Engineer: The target is a PadR family transcriptional regulator from an unclassified Treponema.

Target sequence: MSRENRSKFAILGFLDLAPMSGYDIKKFAAYSLSHFWNEDYGHIYPTLRALETEGLAEKSTEAGQGKPDRHVYAITGKGQAVLNAWLAAAPLRANLRIEFLLKVFFGSRLSPDRFRVMLVTEAESCERALEELKATGVHLEKEISAGGERAKEARFQRMSLRYGVKYYEATRDWCRESMEDL

Starting minibinder: SITTPSDIRDEFWSLAEQENGREKVEAFLDRVEKKVSGNPELARIVRVYKLFWPFFFFFSGGALSKLSR

Analyst: The structures and binding effects here come from prediction, so they are plausible estimates rather than measurements.

Engineer: The first mutant combines Pro5Ala and Phe56Leu in the binder. Pro5, in helix 1, grazes the target's Glu62, and Phe56, in helix 3, rests on its Tyr31. What happens?

Analyst: The pair is predicted to improve binding and becomes the current lead. Ala5 still only grazes Glu62, while Leu56 reaches the target's Lys27 and Phe28 as well as Tyr31. Leucine may fit there better than a flat ring, though either substitution could be responsible.

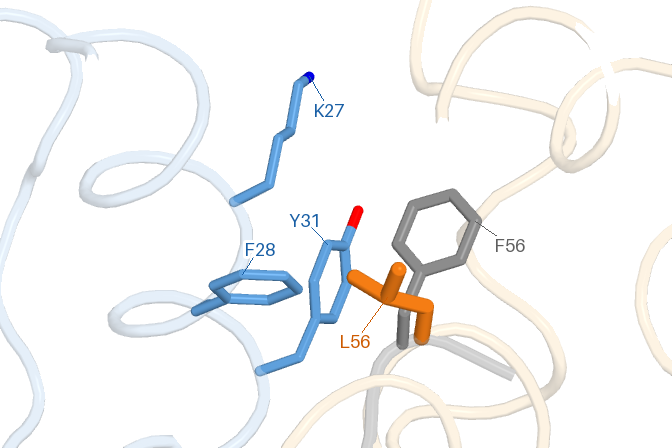
Phe56Leu beside Lys27, Phe28 and Tyr31, with the old side chain gray, the new one orange and target residues blue. Only one of the repeated predictions is pictured each time, with dashes for its possible hydrogen bonds; the text goes by what most predictions agree on, which may be fewer bonds.

Engineer: What about Phe59Lys? This loop phenylalanine lies against the target's Tyr31, His35, Glu132 and Leu133.

Analyst: It is predicted to be advantageous and is carried forward. Lys59 keeps only the contact with Glu132. A positive side chain plausibly suits that acidic neighbor, although no salt bridge appears.

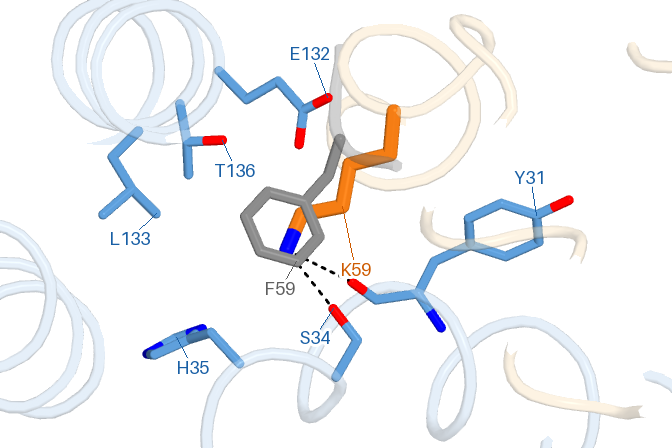
Phe59Lys with the target's Tyr31, His35, Glu132 and Leu133.

Engineer: Next come Arg47Ser, Val48Ala and Phe58Ala. In helix 3, Arg47 contacts the target's Glu149 and Arg150, and Val48 its Leu17, Ala18 and Met20. Phe58, in the loop, touches its Ala135.

Analyst: Together they are predicted to improve binding, making this the current lead. All three smaller residues only skim the target. Removing a positive charge near Arg150 or relieving crowding might help, but their contributions cannot be separated.

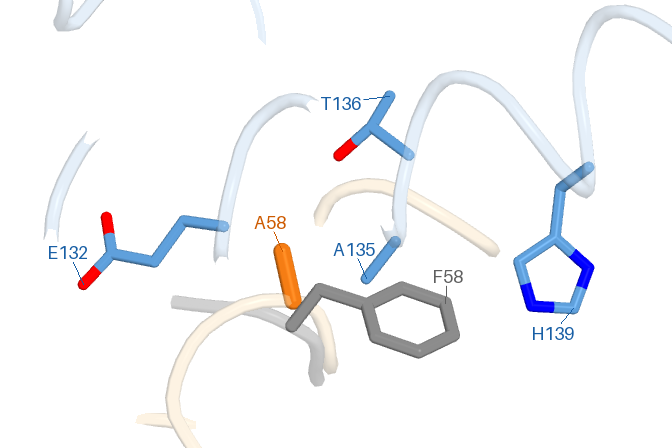
Phe58Ala with the target's Glu132, Ala135, Thr136 and His139.

Engineer: And Ser6Ala with Arg9Tyr, in helix 1? Ser6 hydrogen-bonds to the target's Arg70 and Ala63 backbone. Arg9 forms salt bridges with its Asp24 and Glu62 and bonds to its Pro19 backbone.

Analyst: This mutant is predicted to be damaging, so the current lead stays. Ala6 contacts Glu62 instead, and Tyr9 lies against the target's Ser21, Tyr23, Asp24 and Arg70. Packing probably cannot replace the salt bridges, though Ser6's bonds are also lost.

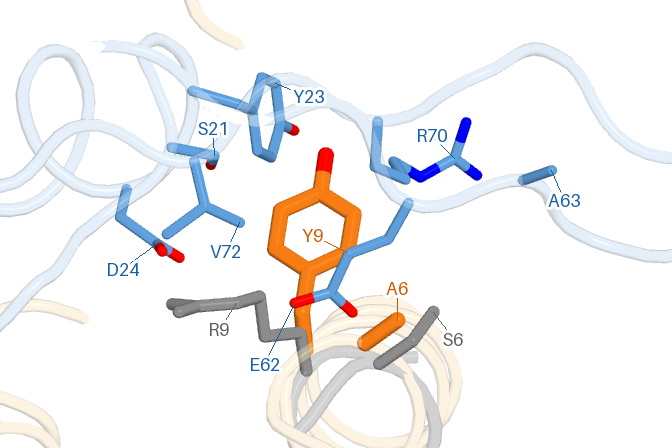
Arg9Tyr and Ser6Ala with the target's Asp24, Glu62, Ala63 and Arg70.

Engineer: How about Tyr49Phe with Ser65Lys? Tyr49, in helix 3, touches the target's Phe28 and hydrogen-bonds to its Asp24. The backbone of loop residue Ser65 bonds to its Tyr31.

Analyst: The combination is predicted to be tolerated, with no gain, and is not kept. Phe49 retains the packing without the hydrogen bond, while Lys65 adds a salt bridge to the target's Glu132. The effects could cancel, or both could be small.

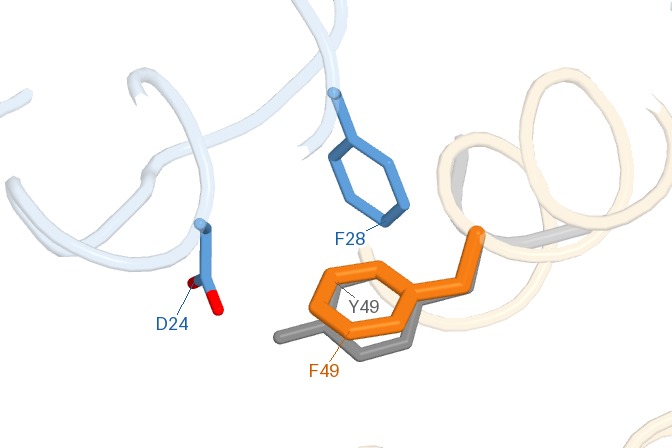
Tyr49Phe with the target's Asp24 and Phe28.

Engineer: Suppose Arg9Tyr comes with Ala48Phe. Arg9 has its two salt bridges, and Ala48 just brushes the target's Ala18 and Met20.

Analyst: That is predicted to impair binding and is dropped. Phe48 reaches a hydrophobic patch including the target's Phe14, Leu17 and Phe28. Tyr9 keeps the bond to Pro19 but neither salt bridge. Their loss is the likely cost, although Phe48's own effect is unknown.

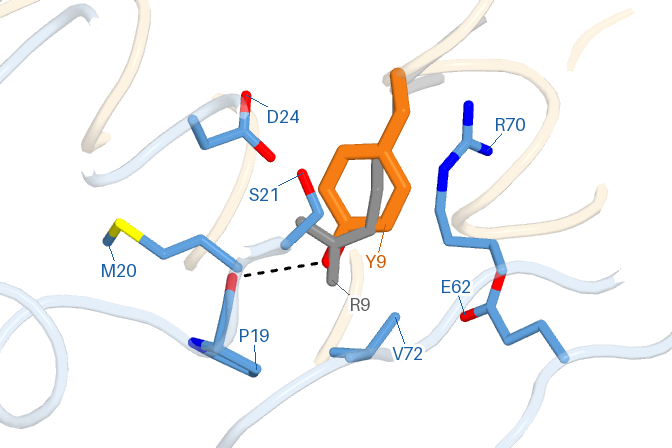
Arg9Tyr with the target's Pro19, Asp24, Glu62 and Arg70.

Engineer: What does Tyr49Phe do alone, removing the hydroxyl that bonds to the target's Asp24?

Analyst: Predicted binding is essentially unchanged, and the current lead stands. Phe49 still sits against Asp24 and Phe28, so the hydroxyl seems dispensable. By inference, Ser65Lys adds little either.

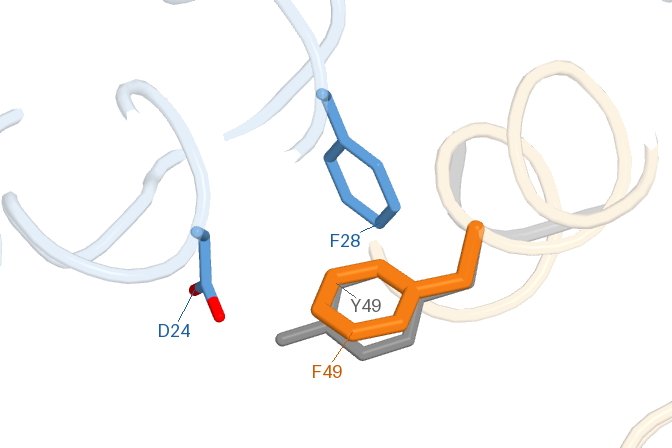
Tyr49Phe beside the target's Asp24 and Phe28.

Engineer: Leu67, near the binder's end, touches the target's Lys27 and Tyr31. What about Leu67Val?

Analyst: Valine is predicted to be tolerated, but offers no advantage and is not adopted. It keeps both contacts, so a shorter side chain apparently suffices.

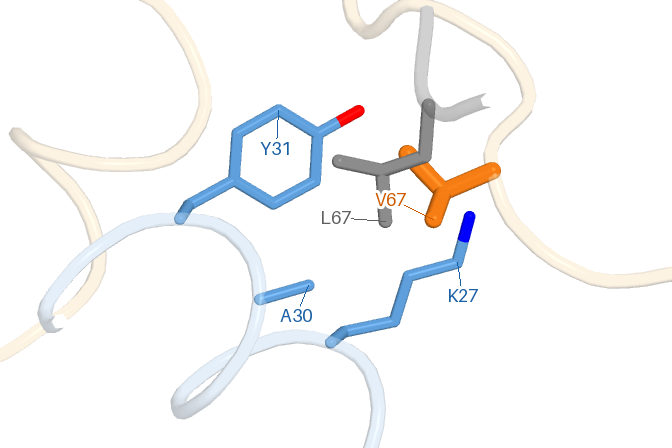
Leu67Val with the target's Lys27, Ala30 and Tyr31.

Engineer: And Leu67Lys, placing a charge at that same contact with Lys27 and Tyr31?

Analyst: It is predicted to be neutral, leaving the current lead in place. Lys67 makes no lasting contact with the target, which suggests this position contributes little.

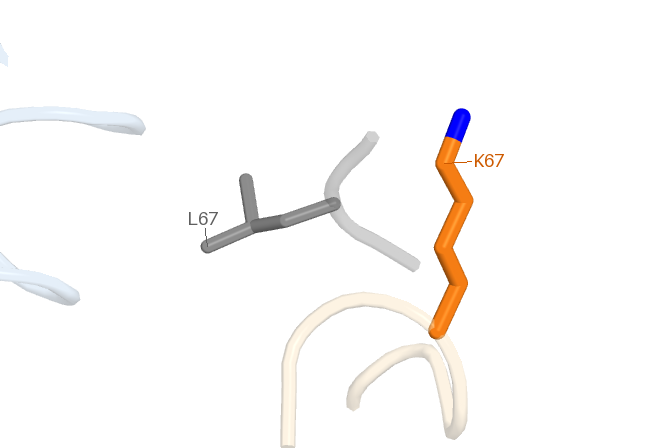
Leu67Lys, with the old binder overlaid on the new pose and no target residue near enough to draw.

Engineer: Trp13, in helix 1, nestles against the target's Tyr23, Lys27 and Phe28 and hydrogen-bonds to its Asp24. How does Trp13Val fare?

Analyst: It is predicted to be severely damaging and is discarded. Val13 only grazes Tyr23, the binder shifts, and its Arg9 loses the bonds to Asp24 and Pro19. The large indole probably anchors the helix and holds neighboring contacts in place.

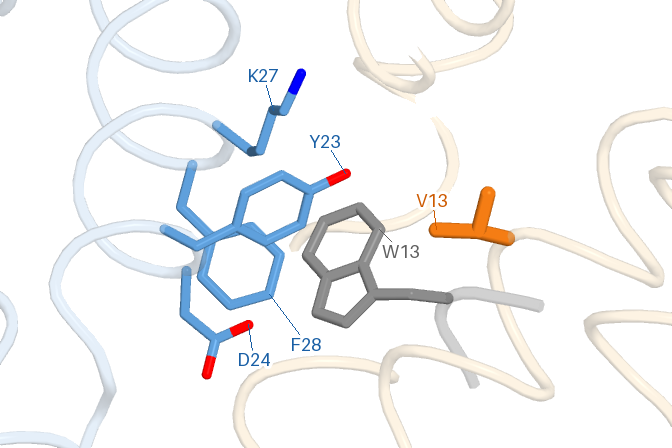
Trp13Val with the target's Tyr23, Asp24, Lys27 and Phe28.

Engineer: Take Ser6Ala, Phe57Leu and Lys59Leu. Ser6 bonds to the target's Ala63 and Arg70, Phe57 in helix 3 has no consistent contact, and Lys59 touches its Glu132.

Analyst: The trio is predicted to impair binding sharply and is set aside. Ala6 touches the target's Glu62, Leu57 its His139, and Leu59 its Tyr31 and Glu132. Losing Ser6's bonds or the charge near Glu132 may outweigh that packing, but no substitution is isolated.

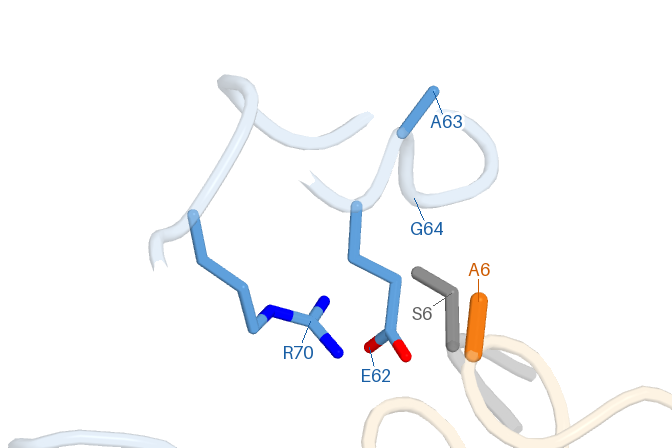
Ser6Ala with the target's Glu62, Ala63, Gly64 and Arg70.

Engineer: What about Leu56Gln, where leucine sits against the target's Lys27, Phe28 and Tyr31?

Analyst: Glutamine is predicted to be damaging, so leucine stays. Gln56 keeps those neighbors and adds a hydrogen bond to the Lys27 backbone, but the binder's Lys59, Leu64 and Leu67 lose contacts. This aromatic patch probably prefers a nonpolar partner.

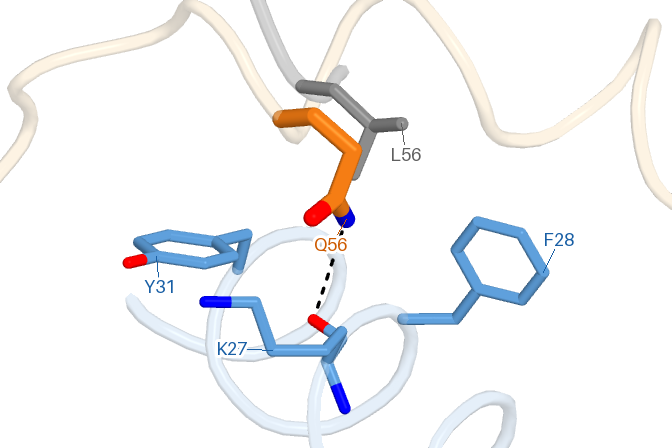
Leu56Gln with the target's Lys27, Phe28 and Tyr31.

Engineer: Now Trp13Arg with Phe52Thr. Trp13 contacts the target's Tyr23, Asp24, Lys27 and Phe28. Phe52, in helix 3, fits among its Phe14, Leu17, Phe28 and Ser32.

Analyst: Binding is predicted to be greatly impaired, and neither is kept. The binder moves, with Arg13 touching only Tyr23 and Thr52 only Phe28. Losing either aromatic ring could explain it.

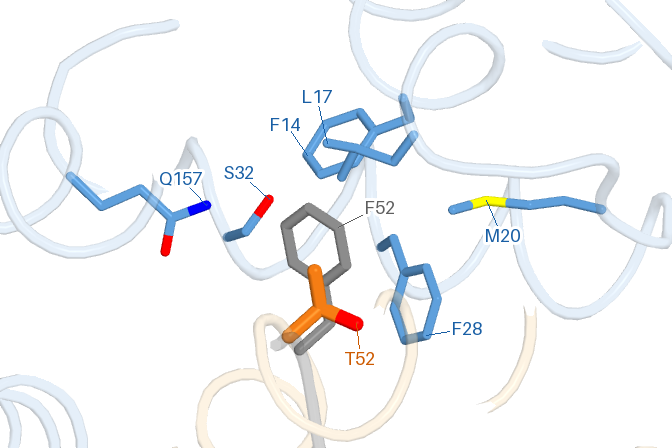
Phe52Thr with the target's Phe14, Leu17, Phe28 and Ser32.

Engineer: And Ile45Leu with Phe52Lys? Ile45, in helix 3, skims the target's Ala18 and Pro19, while Phe52 occupies that hydrophobic patch.

Analyst: This pair is predicted to be highly damaging and is rejected. Leu45 skims the same residues, while Lys52 retains only Phe14 and Phe28. A charge in such nonpolar surroundings is the likelier cause.

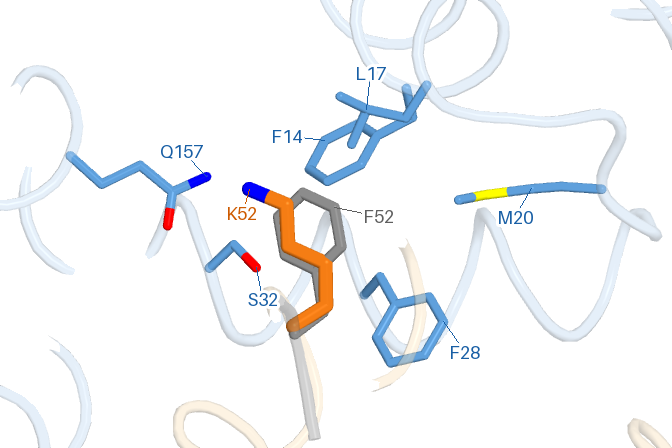
Phe52Lys with the target's Phe14, Leu17, Phe28 and Ser32.

Engineer: What does Arg9Leu do alone, replacing the partner of the target's Asp24, Glu62 and Pro19?

Analyst: It is predicted to impair binding, so arginine remains. Leu9 touches only the target's Arg70, and the binder's Ser6 loses its hydrogen bonds too. Along with both tyrosine mutants, this suggests the acidic pair wants a long, positive side chain.

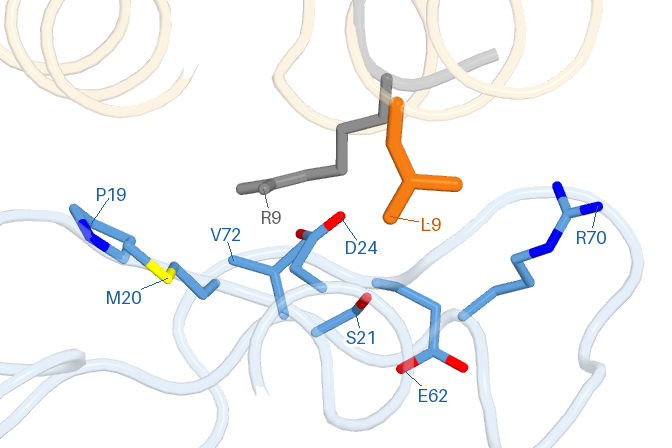
Arg9Leu with the target's Pro19, Asp24, Glu62 and Arg70.

Engineer: Consider Trp13Leu, Leu56Glu and Lys66Tyr. Trp13 and Leu56 both contact the target's Lys27 and Phe28, and loop residue Lys66 brushes its Tyr31.

Analyst: The set is predicted to be severely damaging and is not retained. No reliable binding arrangement emerges, so new contacts cannot be described. The earlier results at positions 13 and 56 make those substitutions the likelier causes.

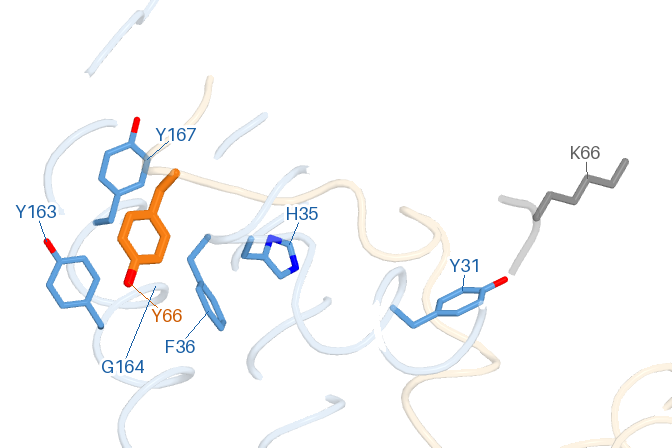
Lys66Tyr, overlaid on the earlier design's pose, with the target's Tyr31, His35 and Phe36.

Engineer: How about Glu33Ser, Phe52Ala and Arg69Lys? Glu33, in helix 2, forms a salt bridge with the target's Arg150. Phe52 fills its hydrophobic patch, and terminal Arg69 has no stable contact.

Analyst: They are predicted to impair binding heavily, and the current lead holds. Ser33 loses the bridge, Ala52 reaches only the target's Phe28, and Lys69 grazes its Lys26. The emptied patch probably matters, though the lost bridge may too.

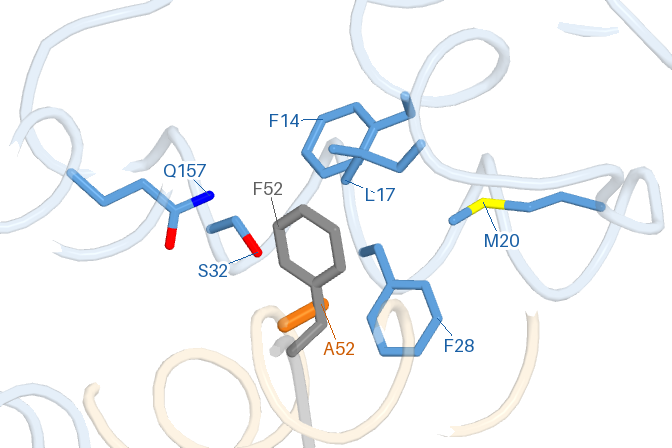
Phe52Ala with the target's Phe14, Leu17, Phe28 and Ser32.

Engineer: And Ser6Arg with Arg44Phe? Ser6 bonds to the target's Ala63 and Arg70. Arg44, in helix 3, hydrogen-bonds to the backbone of its Asp16 and Leu17.

Analyst: This mutant is predicted to be strongly damaging and is dropped. Arg6 bonds to the target's backbone at Glu62, Ala63 and Pro68, but brings positive charge near Arg70. Phe44 touches the target's Leu17 and Ala18 without hydrogen bonding. Repulsion, the lost bonds or both could be responsible.

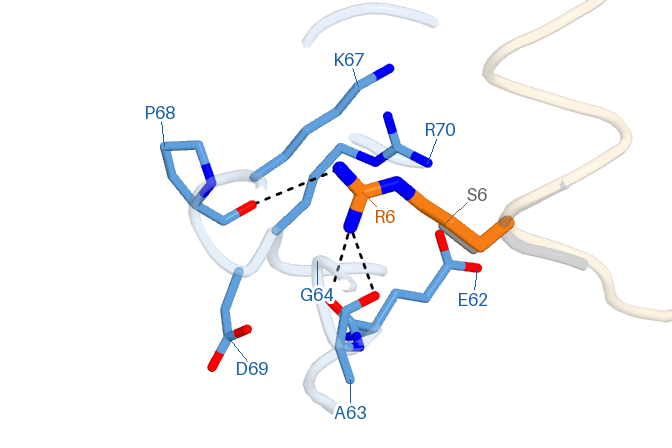
Ser6Arg with the target's Glu62, Ala63, Pro68 and Arg70.

Engineer: Which design is best overall?

Analyst: The one carrying Pro5Ala, Arg47Ser, Val48Ala, Phe56Leu, Phe58Ala and Phe59Lys. It is predicted to bind far better than the start, with a confidently modelled interface.

Final sequence: SITTASDIRDEFWSLAEQENGREKVEAFLDRVEKKVSGNPELARIVSAYKLFWPFLFAKSGGALSKLSR

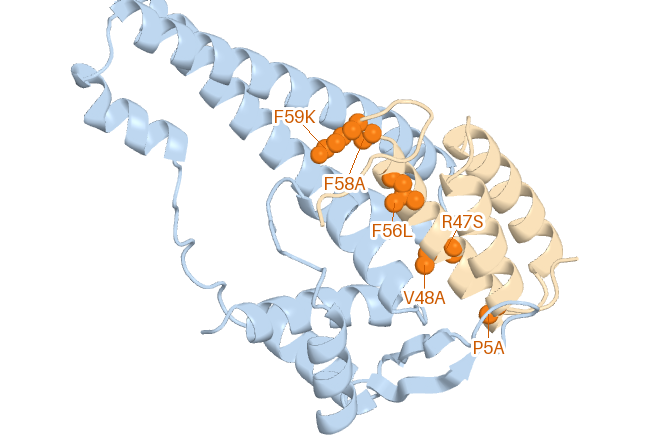
The final complex, with the target pale blue, the binder pale orange and side chains that differ from the start as orange spheres.

Engineer: So what does this target want from a binder?

Analyst: The predictions favor hydrophobic side chains around the target's Phe28: the binder's Trp13, Phe52 and Leu56. They also favor Arg9 facing the target's Asp24 and Glu62, and lysine over phenylalanine at binder position 59, near its Glu132. The binder's hydrogen-bonding Ser6 and Arg44 and salt-bridging Glu33 look worth keeping, although they, like Phe52, change only in combinations.

Small residues suffice at binder positions 47, 48 and 58, position 49 accepts either tyrosine or phenylalanine, and position 67 is permissive. The predictions argue against shrinking Trp13, putting small or charged residues at 52, making 56 polar or removing the charge at 9. Added contacts elsewhere do not appear to make up for those losses.